Client: A tyrosine in a short, tyrosine-rich helix marks this site on AF_1993, an uncharacterized protein from Archaeoglobus fulgidus.

The target sequence is: NYYYEANYDKELVAYDEGVFNDRVHFTSELLGPGTYRIIAGGTGIVEDIEIIDRSGNVVAKHEDTTNLLYGSSNSFVVRVNYAPPNPGEEYEATIEIYRYVEK

The starting minibinder, 93 residues long, is: SKVRIVIKITADSFEEAYRLNEEILRFALELARKLGHFISYQIKIEDGRFEIEIFVEAEDPEVAEEFAKRLEQLAREIADQMGVKVEITIEVE

A model of the two together, with the target as the first chain:
């Protein structure tokens, strides 16, 4: 995303990593309004990226990407669901969330 | 009731698509702020296309419809000025 890199700085607002052999999830803190890059990675399966509103309701579910460019004029929480590639298989899971800010 | 606005952008270059996308989002956020609405959006980039989904929550359908009409009008005006094709679909959820 050359255009965003040229015109905005990225501020890391969430990061986690680990090694697992079962289903796990990552849930962010409440994120303020803004534009975010959400990158779910590792060697496991990223099943979905969920957007959760202030009341705890899932308001969006993304199963089609692990590198999501998402924004909101309201606060929200990100939840990422991971699974092993095969039952019981060890895998790495990573999550990075950046907020774009004007340079 | 919610209004879902889907904007699909086809452009000759990634930079043109991004500039149009940024202008549309800037206006949508400004309009939402003025009208007291909240919006969210997702940007998808596939095969050289941008697709923006904008959700507006309003209790009054007429308010939501007015937002969608104003946003569509502006998006088409900016796209015409830039020479960029825009497809706009409005859905009420």
């Amino acid at each position: 995303n050359y255009y965003y890199e040229a015109n905005y700085d990225k501020e890391l607002v969430a990061y986690d990593e680990g090694v697992f052999n079962d289903r796990v999830h990552f849930t962010s803190e409440l994120l303020g309004p803004g534009t975010y890059r959400i990158i779910a990675g590792g060697t496991g399966i990223v099943e979905d990226i969920e957007i959760i509103d202030r009341s705890g309701n899932v308001v969006a579910k993304h199963e089609d990407t692990t590198n999501l460019l998402y924004g909101s004029s309201n606060s929200f929480v990100v939840r990422v669901n991971y699974a092993p590639p095969n039952p019981g298989e060890e895998y790495e899971a990573t999550i990075e969330i950046y907020r774009y800010v004007e340079k | 009731s919610k209004v879902r606005i889907v904007i699909k952008i086809t452009a000759d270059s990634f930079e043109e698509a991004y500039r149009l996308n940024e202008e549309i989002l800037r206006f949508a956020l400004e309009l939402a702020r003025k009208l007291g609405h909240f919006i969210s959006y997702q940007i998808k980039i596939e095969d050289g296309r941008f697709e923006i989904e904008i959700f507006v929550e309003a209790e009054d359908p007429e308010v939501a419809e007015e937002f969608a009409k104003r946003l569509e009008q502006l998006a088409r005006e900016i796209a015409d000025q830039m020479g960029v094709k825009v497809e706009i679909t409005i859905e009420v959820e």

How do they meet?

Consultant: That tyrosine is the target's Y4, which faces the binder's first helix along with Y3 and Y8. The binder's second strand lies along a target strand, with I39, Y41 and I43 making backbone hydrogen bonds to target S73, G71 and L69. All structures and outcomes here come from computation, not from experiment.

Client: The first trial is Y18W. In the binder's first helix, Y18 rests against target Y3 and Y4. What does tryptophan do?

Consultant: It ranks worse, so the parent sequence, the best design so far, is unchanged. The variant cannot be placed reliably on the target. The double ring may be too bulky there.

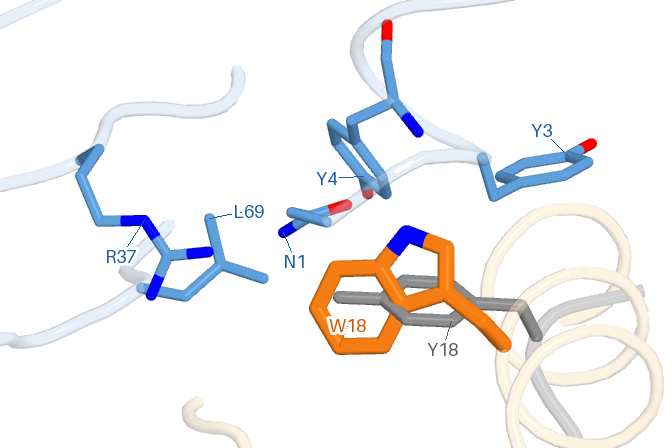
Y18W is shown with target N1, Y3, Y4, R37 and L69, with the old side chain gray, the new one orange and target residues blue. These views use one predicted model apiece and draw its polar contacts as dashes; some don't hold up in repeat predictions, and the text doesn't count them.

Client: On the same helix, E22 touches target Y8 and hydrogen-bonds to it. How does E22M fare?

Consultant: It underperforms in silico and is dropped. No trustworthy arrangement of the complex emerges, so contacts cannot tell us whether the missing carboxylate or methionine itself is responsible.

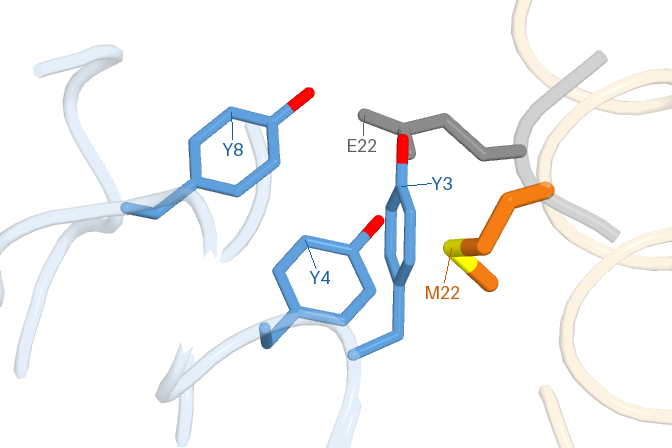
E22M is shown near target Y3, Y4 and Y8.

Client: Back at binder Y18, against target Y3 and Y4, what about Y18F?

Consultant: That ranks far better and becomes the parent sequence. F18 lies against target Y4 and N7, and binder E22 gains a hydrogen bond to Y4. Only a hydroxyl is removed, which suggests that this spot suits a plain ring without a polar tip to bury.

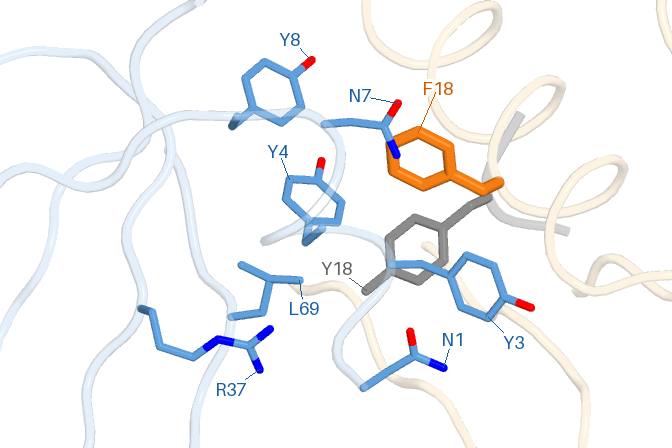
Y18F is shown among target residues including Y3, Y4, N7 and Y8.

Client: In the binder's second strand, I39 hydrogen-bonds through its backbone to target S72 and S73. What happens with I39F?

Consultant: It is predicted to bind far worse, and isoleucine stays. The model finds no dependable placement. Perhaps the larger ring disturbs strand pairing that a beta-branched side chain supports.

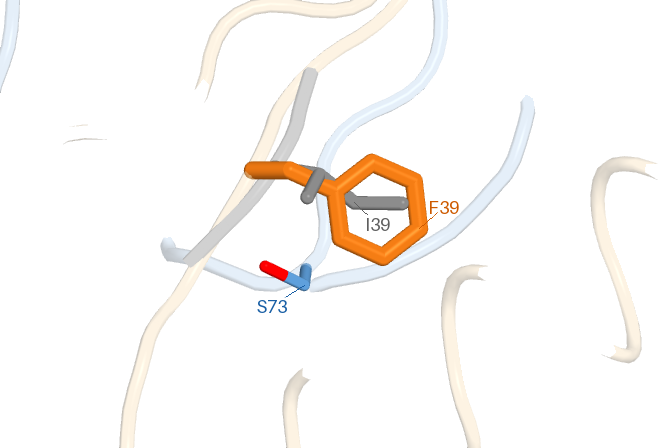
I39F is shown beside target S73.

Client: Binder H37 sits in a loop and only grazes target S73. And H37M?

Consultant: It ranks far worse and is discarded. Methionine also just grazes S73. Binder F14 and E15 gain contacts with target N1 and Y3, but hydrogen bonds from E22 to target Y4 and from I39 to target S72 disappear, as does S40's contact with target Y70. The binder may shift as a whole, though the local contacts don't explain why.

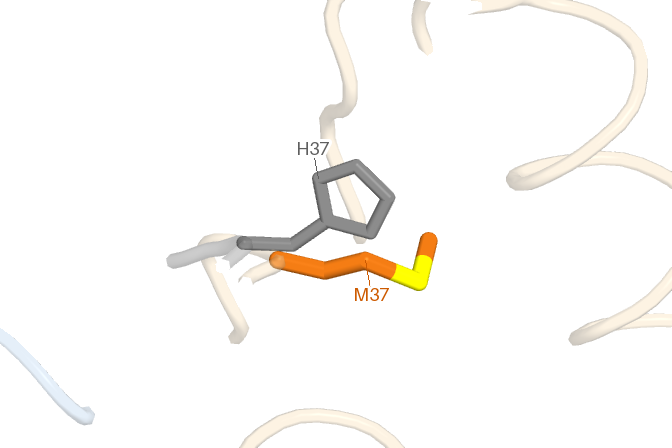
H37M is shown with no target residue near enough to draw.

Client: What if N21L, in the first helix, comes together with H37I? N21 brushes target Y4, as H37 does target S73.

Consultant: The pair outperforms the parent sequence in silico, and both edits carry forward. Both contacts remain marginal, and binder E22 loses its hydrogen bond to target Y4, so the interface offers no explanation. Leucine generally suits a helix better than asparagine, but neither edit can be credited alone.

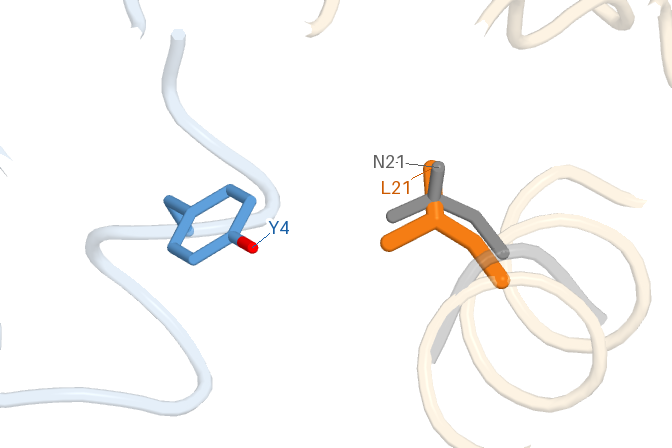
N21L is shown next to target Y4.

Client: Binder F18 now contacts target Y4, N7 and Y8. How does F18I compare?

Consultant: It ranks worse, so F18 remains. Isoleucine reaches only Y4. Binder S40 gains a hydrogen bond to target Y70 and E46 meets target Y2, while I45 leaves target N1. A short, branched side chain probably covers less of the target helix than a flat ring.

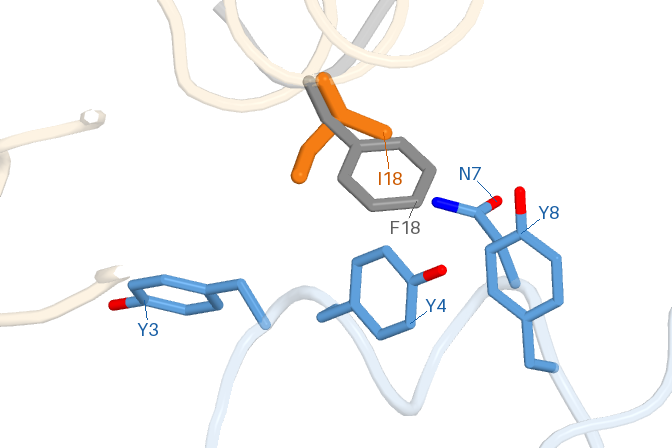
F18I is shown with target Y3, Y4, N7 and Y8.

Client: On the second strand, binder Q42 hydrogen-bonds to target H62 and leans on L68. What does Q42M change?

Consultant: The ranking is about level, and the edit is not kept. Methionine lies against both H62 and L68. Binder F38 gains contact with target S73, while I45 loses target N1. Nonpolar contact may roughly repay the lost hydrogen bond.

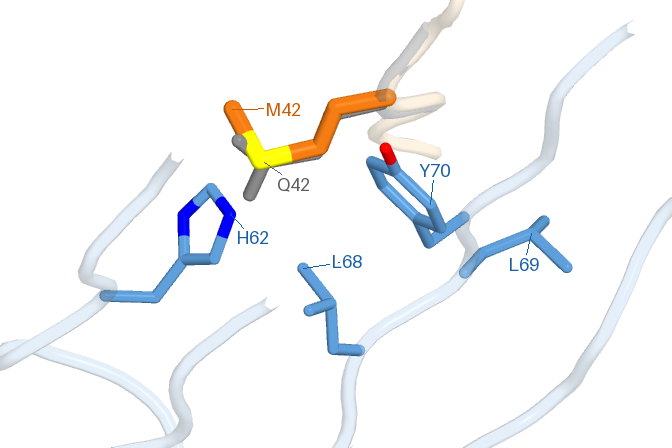
Q42M is shown with target H62, L68, L69 and Y70.

Client: Binder E22 still touches and hydrogen-bonds to target Y8. What about E22L?

Consultant: It is predicted to bind about as well, so E22 stays. Leucine contacts target Y4 and Y8. Binder R26 now hydrogen-bonds to Y8 and E46 forms a salt bridge with target R37, while F14 and F18 lose target Y3 and N7, respectively. These changes may cancel. The carboxylate seems dispensable here, so methionine's earlier result may reflect its flexibility or the different parent sequence.

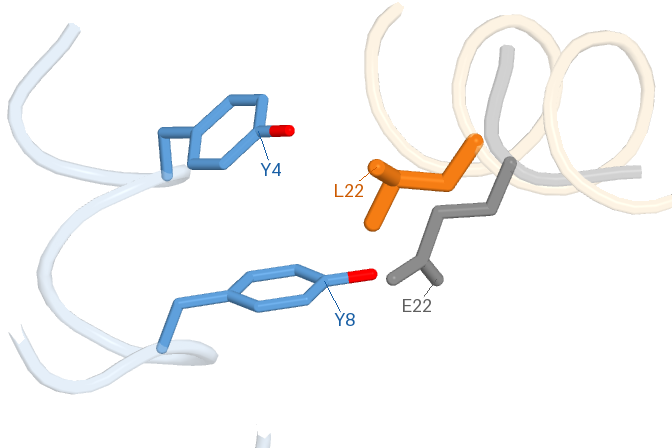
E22L is shown beside target Y4 and Y8.

Client: And Q42R, replacing the glutamine that meets target H62 and L68?

Consultant: This one ranks better and joins the parent sequence. Arginine keeps the H62 hydrogen bond and L68 contact, and adds a salt bridge to target D64. Binder F38 also gains contact with target S73, and S40 a hydrogen bond to target Y70. Since neutral methionine makes little difference, a positive charge reaching D64 is the likely advantage.

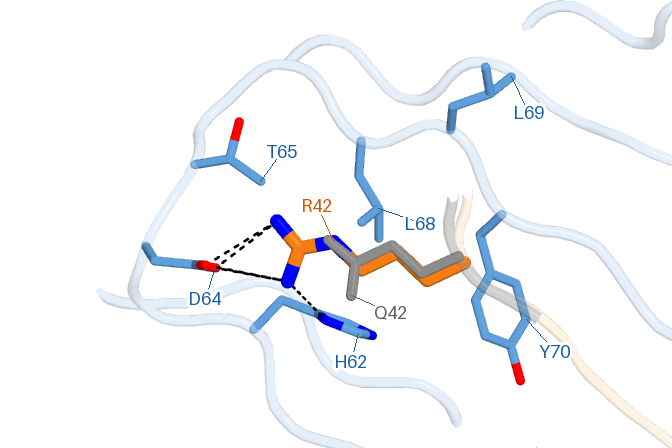
Q42R is shown among target residues including H62, D64 and L68.

Client: Farther along that strand, binder I45 now sits against target Y4. How does I45V do?

Consultant: It ranks much the same, and I45 is retained. Valine only skims target N1, while binder R19 gains a hydrogen bond to target N7, possibly offsetting the lost packing.

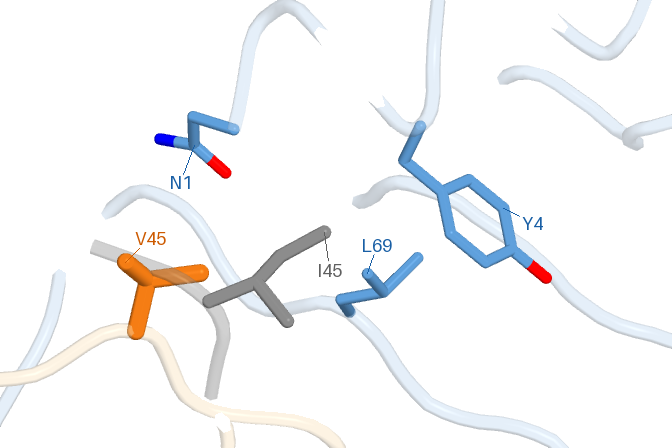
I45V is shown with target N1, Y4 and L69.

Client: Near the start of the first helix, binder F14 rests on target Y3. What comes of F14S?

Consultant: Predicted binding hardly moves, and the parent sequence stands. Serine scarcely reaches Y3, but binder E15 contacts it instead, R19 hydrogen-bonds to target N7, and L29 meets target S73. The ring appears replaceable.

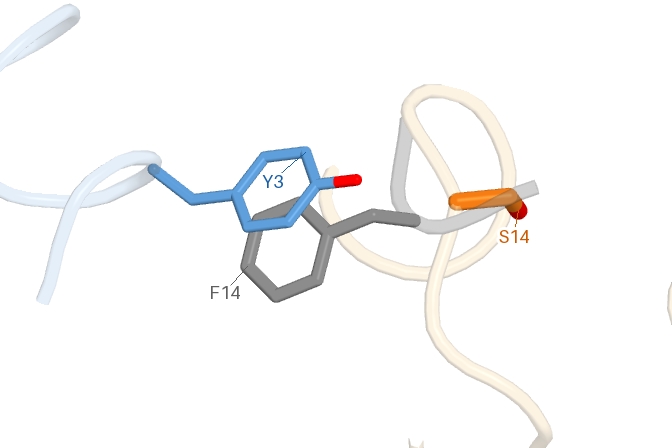
F14S is shown near target Y3.

Client: What about F14I, at that same contact with target Y3?

Consultant: It performs comparably in silico and is not adopted. Isoleucine keeps the Y3 contact, and binder L29 meets target S73. Side-chain size seems to matter little here.

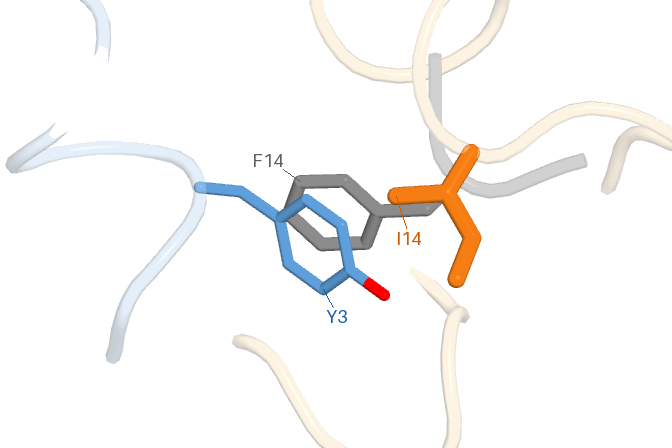
F14I is shown beside target Y3.

Client: And F14P, again replacing the ring on target Y3?

Consultant: It is predicted to bind better and is carried forward. Proline still contacts Y3, and binder I45 now does too. With serine and isoleucine both neutral, the benefit may come from proline's constrained backbone, which often suits the beginning of a helix.

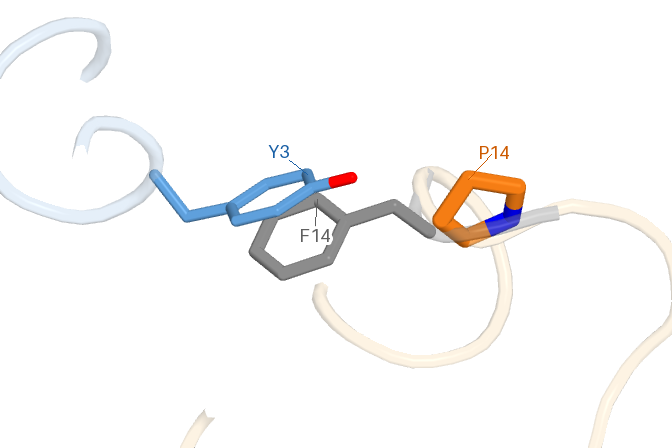
F14P is shown with target Y3.

Client: How about F18L together with S40H? Binder F18 contacts target Y3, Y4 and N7. On the second strand, S40 touches target Y70 and S72 and hydrogen-bonds to Y70.

Consultant: Together they underperform in silico, and neither is kept. Leucine holds Y4 and N7 but loses Y3. Histidine touches both of serine's partners but moves the hydrogen bond to S72. Binder R42 gains target Y70, while F38 loses target S73, I45 loses target Y3, and K44 loses its salt bridge to target D64. Losing the ring may hurt, as F18I suggests, but the two effects cannot be separated.

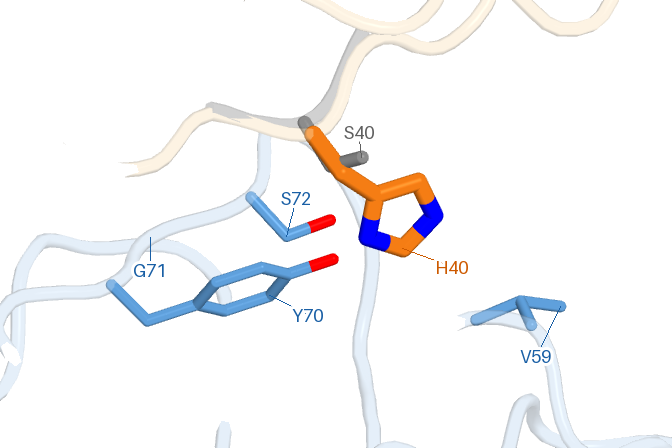
S40H is shown with target V59, Y70, G71 and S72.

Client: Which design ranks best overall?

Consultant: The one carrying F14P, Y18F, N21L, H37I and Q42R. It ranks far better than the start, and its interface is predicted with confidence.

Its sequence is: SKVRIVIKITADSPEEAFRLLEEILRFALELARKLGIFISYRIKIEDGRFEIEIFVEAEDPEVAEEFAKRLEQLAREIADQMGVKVEITIEVE

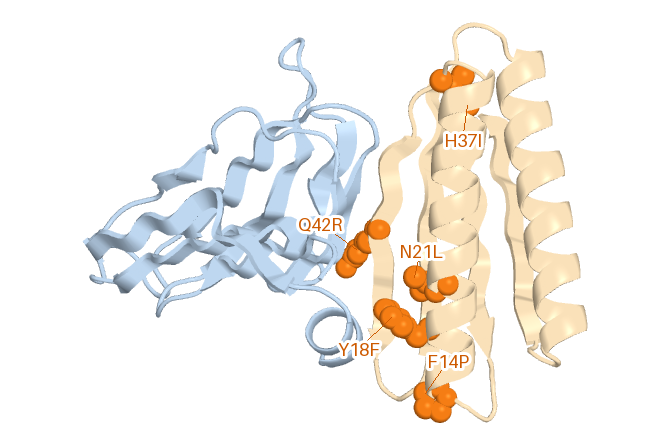
The final complex is shown with the target pale blue, the binder pale orange and side chains that differ from the start as orange spheres.

Client: So what does this target want from a binder?

Consultant: The predictions favor a paired strand, with binder I39, Y41 and I43 bonding to the target backbone and S40 hydrogen-bonding to target Y70. They favor arginine at binder position 42, joining K44 at target D64.

Against the target's tyrosine-rich helix, they favor phenylalanine at binder position 18 and proline at 14. Position 22 accepts glutamate or leucine, and 45 isoleucine or valine. Binder L21 and I37 are supported only as a pair.

They argue against tyrosine, tryptophan or isoleucine at 18, phenylalanine at 39, methionine at 22 or 37, and F18L combined with S40H.